# Editing a nanobody against a Cohnella YugN-like protein

How does a binder grip a surface where greasy side chains lie among charged ones? This site on a YugN-like family protein from Cohnella combines a strand edge with a neighbouring helix. A nanobody must cover the nonpolar patches while replacing the hydrogen bonds that polar groups lose as water leaves.

Target sequence: MILENTGLQGLKSDLAHLDESGEKLGFIRWQWEYRRATYDLKLVDSASSNEYFLRINTRAVDGKLENPDAILEIEHVYIGRATFPHSLEYESPVPSAILDVANQRVQALKQLLS

Starting nanobody: QVQLQESGGGLVQAGGSLRLSCAASAATPYLFLMGWYRQAPGKERAAAAAAFGGFTFLAADSVKGRFTISRDNAKNTVYLQMNSLKPEDTAVYYCAAVVLSPGLKLYWGQGTQVTVSS

Modelled complex:
Amino acid sequence: MILENTGLQGLKSDLAHLDESGEKLGFIRWQWEYRRATYDLKLVDSASSNEYFLRINTRAVDGKLENPDAILEIEHVYIGRATFPHSLEYESPVPSAILDVANQRVQALKQLLS
Amino acid sequence: QVQLQESGGGLVQAGGSLRLSCAASAATPYLFLMGWYRQAPGKERAAAAAAFGGFTFLAADSVKGRFTISRDNAKNTVYLQMNSLKPEDTAVYYCAAVVLSPGLKLYWGQGTQVTVSS
Repeated sequence: MILENTGLQGLKSDLAHLDESGEKLGFIRWQWEYRRATYDLKLVDSASSNEYFLRINTRAVDGKLENPDAILEIEHVYIGRATFPHSLEYESPVPSAILDVANQRVQALKQLLS
Repeated sequence: QVQLQESGGGLVQAGGSLRLSCAASAATPYLFLMGWYRQAPGKERAAAAAAFGGFTFLAADSVKGRFTISRDNAKNTVYLQMNSLKPEDTAVYYCAAVVLSPGLKLYWGQGTQVTVSS
């Protein structure tokens, strides 16, 4: 599902600051394309063993992702159930407790980027 | 693995009060979410009250002013003070904790029954 009204969409940060802020909150950066990266946070519900990912899509709007001074823009924020090998499934409902944790991490990241 | 020990549930008449306690094992000093979720019959588990790094999250407007969450960090214990209880508060109350691991992992207690009779 897309998380609407997070206050993250359109925010810009240099790569070094976004990496540092994401790491403090448990995000891992992935690159699938030349000028795009995702910041993924794994969320596990121990009761079901289901795994969910909070995914923040970014695009380099100035510079390249190899440069710590590159400027990234946050696009969309997603949460979905993990599927093999690298996909998110959005059809299954996300438990409200998982959404509560995801929303807290989103607000914490927004504060670090402000 | 985090172990959560709940106590304080039971039967109470409408208008009464209960105080729930949940102690986390000492092996989890880096807990940042501790809180209470409840599950009424035929309903999904939803927040009763939770404390998230300086935020307090309450289940619904119907519990505001009646439920108060507090935490004793020295004991790794979270409390839920429930006042002016109503039959609609009848549920199994679960303690929840979030632990930093590769990612974040949400743990649950076994649940404690709260029954509010009219």

All structures and changes in binding described here come from computation, and none is confirmed by experiment. Numbering runs sequentially along each chain, without an antibody scheme. Every edit is in the nanobody, and each candidate is compared with the parent sequence, the best design up to that point.

## p.Leu104Tyr + p.Lys105Gln + p.Leu106Phe

What happens when three consecutive CDR3 residues change?

Prediction: This candidate is expected to be a much weaker binder. In the parent sequence, Leu104 and Leu106 pair their backbones with the target's strand edge, while Lys105 rests on target Val44 and Ser46. The candidate has no reliable placement. Aromatic rings may crowd the leucine sites, but no edit is isolated.

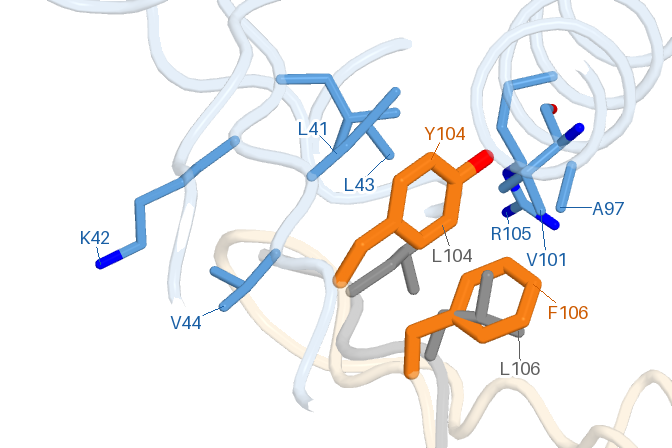
Edits p.Leu104Tyr + p.Leu106Phe are overlaid on the parent's pose, with old side chains gray, new ones orange and target residues, including Leu41, Leu43 and Ala97, blue. Each close-up shows one of several predicted models, with close polar atoms joined by dashes; the description keeps to bonds found in a majority of the models.

## p.Pro102Glu + p.Leu106Val

How does CDR3 respond to an acid and a shorter hydrophobic residue?

Prediction: Affinity is expected to fall sharply. Pro102 only grazes target Lys42, whereas Leu106 sits against target Ala97. No dependable pose emerges. Valine's shorter reach or the loss of proline's rigidity could be responsible.

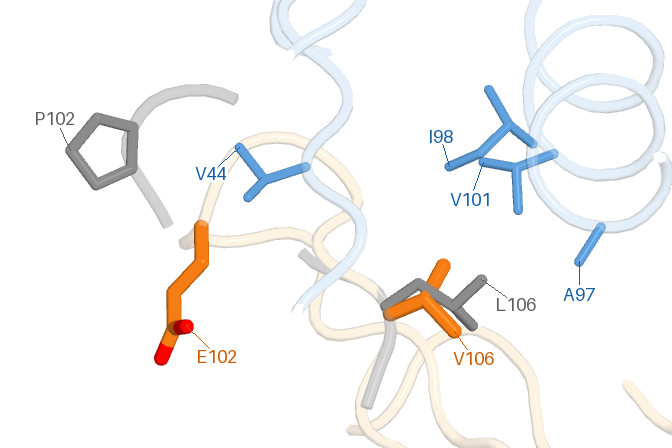
Edits p.Pro102Glu + p.Leu106Val are overlaid on the parent's pose near target Val44, Ala97 and Ile98.

## p.Phe32Tyr + p.Phe52Leu + p.Leu104Gly

What follows from one edit in each CDR?

Prediction: The edits are predicted to impair binding severely. In the parent sequence, Phe32 brushes target Arg105, Phe52 meets target Gln104, and Leu104 covers target Leu41, Leu43 and Arg105. The new complex is uncertain. Glycine removes that hydrophobic cover, a plausible but unproven cause.

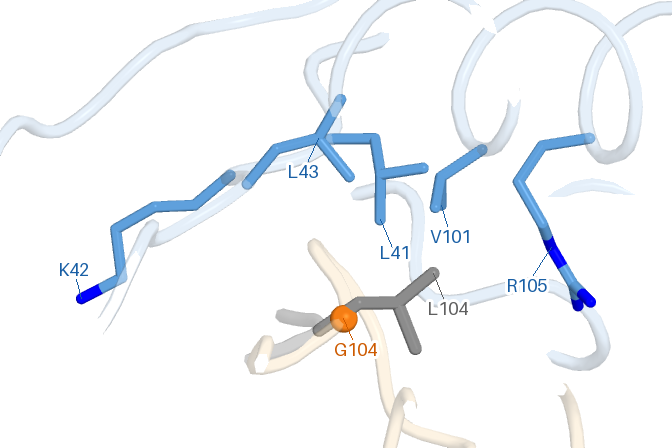
Edit p.Leu104Gly is overlaid on the parent's pose beside target Leu41, Leu43 and Arg105.

## p.Phe32Tyr + p.Phe52Leu + p.Leu106Glu

What if the same CDR1 and CDR2 edits accompany a glutamate?

Prediction: Predicted affinity drops steeply. No trustworthy pose is found. Glutamate would put a charge where Leu106 meets nonpolar target Ala97, though the edits shared with the previous candidate may also contribute.

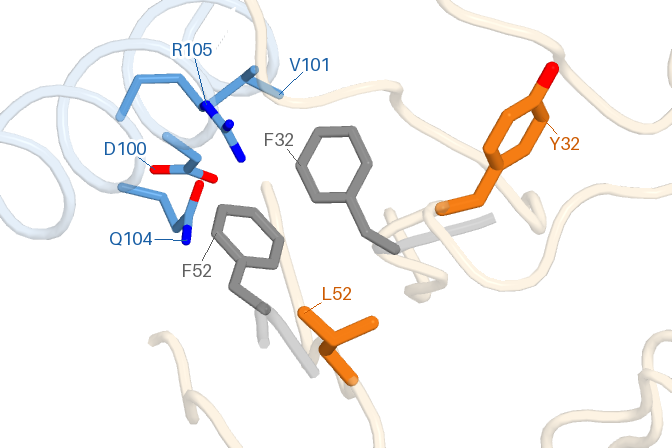
Edits p.Phe32Tyr + p.Phe52Leu are overlaid on the parent's pose near target Asp100, Gln104 and Arg105.

## p.Phe52Tyr + p.Pro102Gln + p.Leu106Asn

How do three neutral polar replacements fare?

Prediction: A much weaker binder is expected. The model cannot place it with confidence. Tyrosine keeps the ring that faces target Gln104, glutamine loosens the loop near target Lys42, and asparagine may be too polar for target Ala97. Their effects cannot be separated.

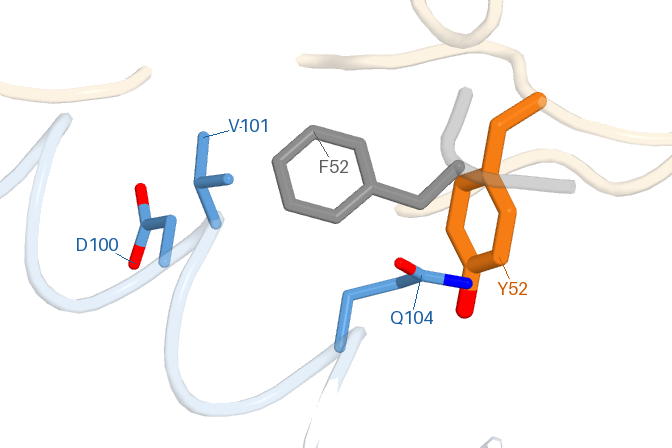
Edit p.Phe52Tyr is overlaid on the parent's pose beside target Asp100, Val101 and Gln104.

## p.Phe57Thr + p.Leu106Gln

What comes of exchanging two hydrophobic residues for polar ones?

Prediction: The pair is predicted to impair binding greatly. The parent's Phe57 lies against target Asp100 and its Leu106 against target Ala97. Both edits reduce nonpolar surface, which may explain why the candidate has no clear docking position.

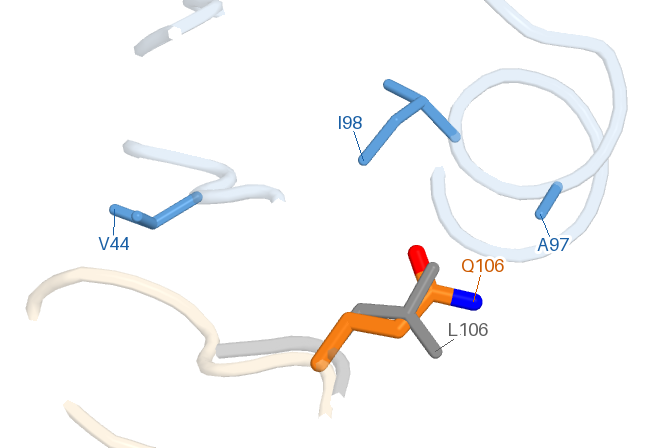
Edit p.Leu106Gln is overlaid on the parent's pose near target Val44, Ala97 and Ile98.

## p.Phe55Leu + p.Pro102Ile

What about two hydrophobic swaps at the rim?

Prediction: Predicted affinity falls a long way. Phe55 in CDR2 only skims target Gln104 and Gln111, and Pro102 scarcely reaches target Lys42. Such light contacts do not explain why the candidate lacks a reliable pose.

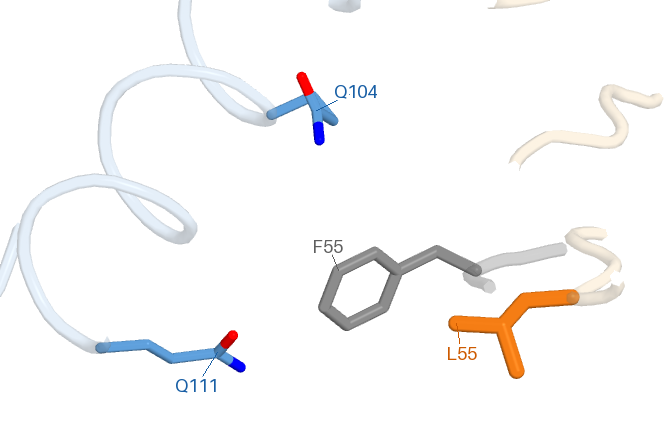
Edit p.Phe55Leu is overlaid on the parent's pose near target Gln104 and Gln111.

## p.Leu33Asp + p.Lys105Tyr

What do an acid in CDR1 and a ring in CDR3 do?

Prediction: This candidate is expected to be a much stronger binder. Lys105 rests on target Val44 and Ser46; Tyr105 keeps the Val44 contact and also lies along target Lys42, hydrogen bonding to it. Removing a positive charge near that lysine may help too. Asp33 makes no steady contact where Leu33 grazes target Val101. The contacts suggest tyrosine matters, without isolating it. Both edits enter the parent sequence.

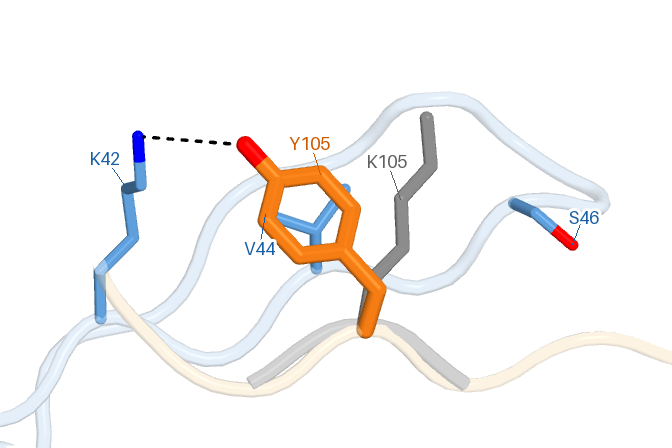
Edit p.Lys105Tyr is shown with target Lys42, Val44 and Ser46.

## p.Phe55Ile + p.Leu104Met + p.Tyr105Glu

What if that tyrosine becomes an acid, alongside two hydrophobic swaps?

Prediction: These edits are predicted to impair binding heavily. Met104 preserves leucine's contacts, and Ile55 gives up only marginal ones. Glu105 touches target Val44 but loses Lys42 despite its complementary charge, and nanobody Trp108 leaves target Ala47. These losses may account for the decline.

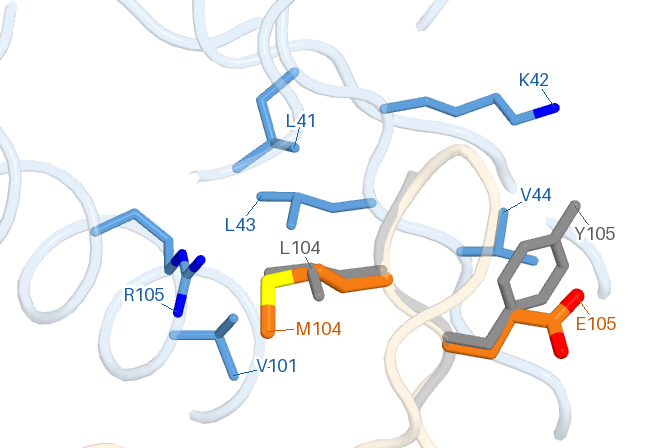
Edits p.Leu104Met + p.Tyr105Glu are shown with target Leu41, Lys42, Leu43 and Val44.

## p.Tyr105Val + p.Leu106Ile

How do beta-branched residues suit the paired strand?

Prediction: Predicted affinity falls substantially. Val105 loses target Lys42, and Ile106 keeps its backbone bonds but shifts from target Ala97 to Val101. Nanobody Tyr37 loses its hydrogen bond to target Asp100, and Phe52 and Trp108 also lose contacts. A new salt bridge from nanobody Asp33 to target Arg105 apparently cannot offset this rearrangement.

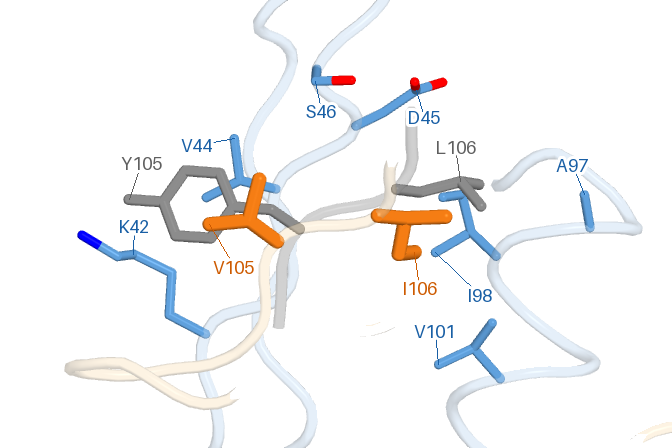
Edits p.Tyr105Val + p.Leu106Ile are shown with target Lys42, Val44, Ala97 and Val101.

## p.Gly54Pro + p.Phe57Ile + p.Pro102Gly

What results from adding a proline to CDR2, removing one from CDR3 and replacing a ring?

Prediction: Together they are predicted to improve binding. Position 54 has no steady contact before or after, and Gly102 grazes target Lys42 as proline does. Ile57 gives up phenylalanine's contact, by now with target Gln104, while nanobody Leu58 settles against target Asp100. Altered loop shape may explain the gain, since the contacts say little. All three edits are carried forward.

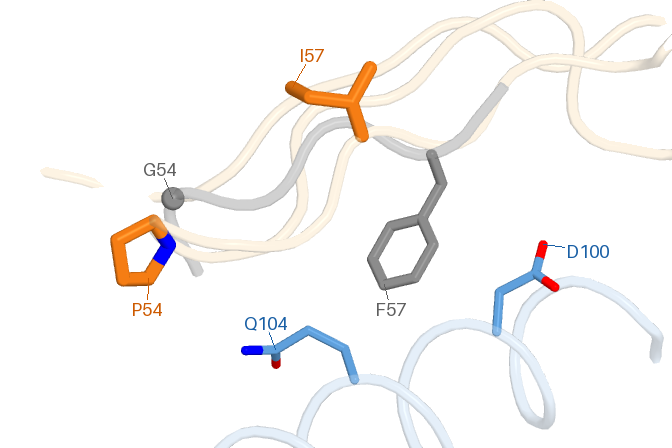
Edits p.Gly54Pro + p.Phe57Ile are shown near target Asp100 and Gln104.

## p.Tyr107Asn

What does a small amide do at the end of CDR3?

Prediction: Predicted affinity is essentially unchanged. Tyr107 leans on target Ser46, which Asn107 hardly reaches, so this contact seems to contribute little. The parent sequence keeps tyrosine.

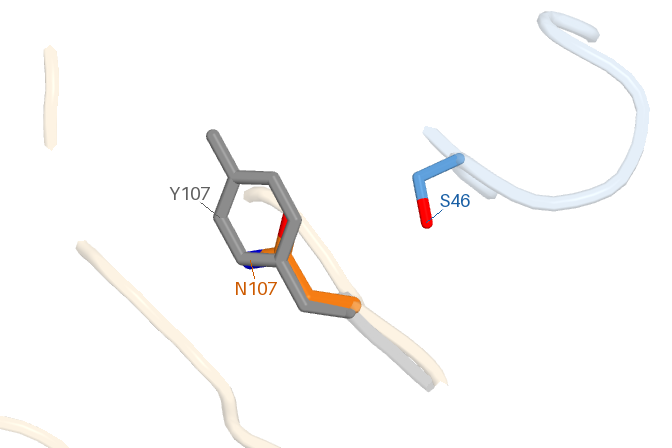
Edit p.Tyr107Asn is shown beside target Ser46.

## p.Phe32Gln

What happens when an amide replaces a CDR1 ring?

Prediction: A stronger binder is expected. Phe32 has no steady contact in this parent, whereas Gln32 hydrogen bonds to target Arg105. Neighbouring nanobody Asp33 gains a salt bridge to the same arginine, although nanobody Val98 eases off target Val101. Polar partners appear to suit the arginine's charged tip. This single edit joins the parent sequence.

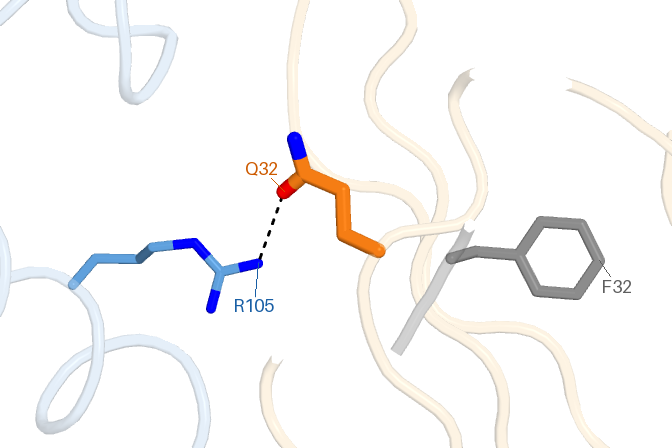
Edit p.Phe32Gln is shown with target Arg105.

## p.Phe52Ile + p.Leu106Gln

How does the design respond to edits at two helix-facing positions?

Prediction: This candidate is expected to be a far weaker binder. The parent's Phe52 now spans target Asp100, Val101 and Gln104, and its Leu106 meets target Ala97 and Ile98. No credible pose remains. Losing the broad ring, the nonpolar leucine or both could loosen the hold on the helix.

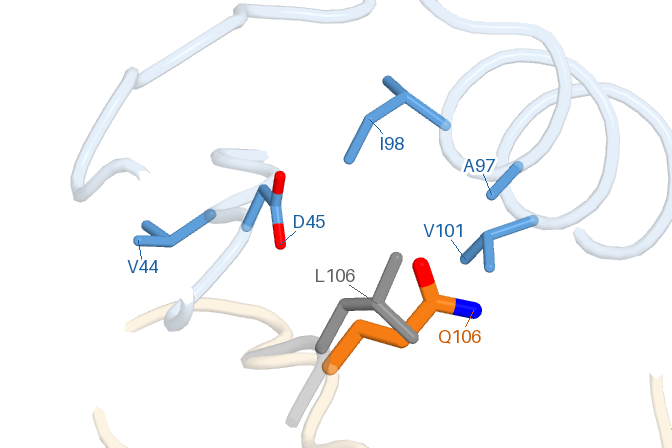
Edit p.Leu106Gln is shown near target Val44, Ala97 and Ile98.

## p.Gly103Pro + p.Tyr105Val

What if valine at 105 comes with a nearby proline?

Prediction: Expected binding stays about level. Val105 keeps target Val44 but loses the hydrogen bond to Lys42. Pro103 rests on both, where glycine only brushes Lys42, and may compensate. Tyrosine is therefore replaceable in this setting, but the parent sequence stands.

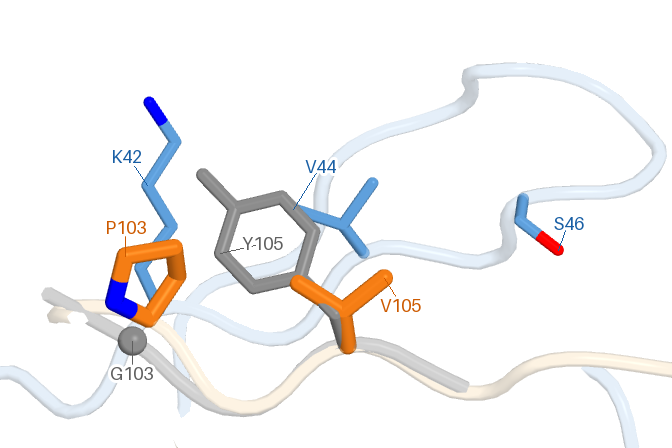
Edits p.Gly103Pro + p.Tyr105Val are shown with target Lys42, Val44 and Ser46.

## p.Gly103Asp + p.Leu106Trp

What do an acid and a bulky ring do in CDR3?

Prediction: Predicted affinity declines sharply. Asp103 forms a salt bridge with target Lys42, while nanobody Tyr105 loses its hydrogen bond there. Trp106 retains the backbone pairing and target Ala97 but trades Ile98 for Val101. Its bulk may force a poorer fit, though either edit could be responsible.

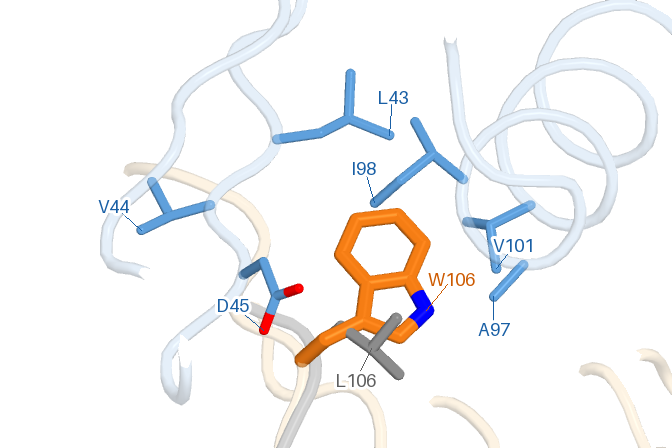
Edit p.Leu106Trp is shown with target Ala97, Ile98 and Val101.

## p.Leu58Tyr + p.Val98Glu

What follows from a ring beside CDR2 and an acid early in CDR3?

Prediction: The combination is predicted to impair binding markedly. Glu98 rests on target Val101 and forms a salt bridge with Arg105, both only grazed by valine, but nanobody Gln32 loses its bond to that arginine. Tyr58 abandons leucine's contact with target Asp100, as do nanobody Tyr37 and Phe52. The new bridge seemingly cannot repay these losses.

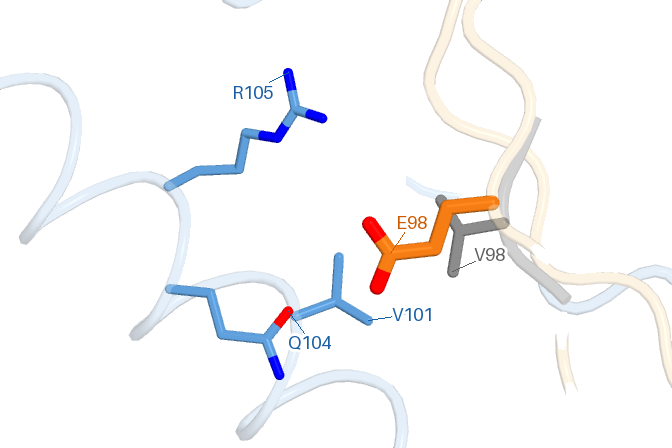
Edit p.Val98Glu is shown with target Val101, Gln104 and Arg105.

## Which design comes out best?

The best carries p.Phe32Gln + p.Leu33Asp + p.Gly54Pro + p.Phe57Ile + p.Pro102Gly + p.Lys105Tyr. It has a confidently modelled interface and is expected to be a much stronger binder than the starting nanobody.

Final sequence: QVQLQESGGGLVQAGGSLRLSCAASAATPYLQDMGWYRQAPGKERAAAAAAFGPFTILAADSVKGRFTISRDNAKNTVYLQMNSLKPEDTAVYYCAAVVLSGGLYLYWGQGTQVTVSS

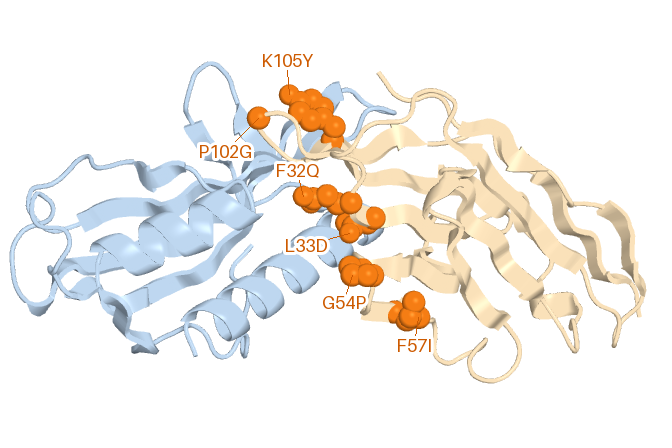
The final complex shows the target in pale blue, the nanobody in pale orange and side chains that differ from the start as orange spheres.

## What does this target want from a binder?

The predictions favor a CDR3 whose backbone pairs with target Lys42, Val44 and Ser46. They favor leucine at nanobody position 104, over target Leu41 and Leu43, and at 106, against target Ala97 and Ile98. Between them, tyrosine suits target Lys42 and Val44, although valine serves when accompanied by Pro103.

Along the helix, the favored design offers Gln32 and Asp33 to target Arg105, and surrounds target Asp100 with Phe52, Leu58 and a hydrogen bond from Tyr37. Its framework Trp108 hydrogen bonds to target Asp45 and covers Ala47 and Ala97.

The predictions discourage replacing nanobody Leu104, Leu106 or Phe52: every candidate that does so fares much worse, although each carries other edits too. They also discourage adding salt bridges at the expense of existing hydrogen bonds and close packing.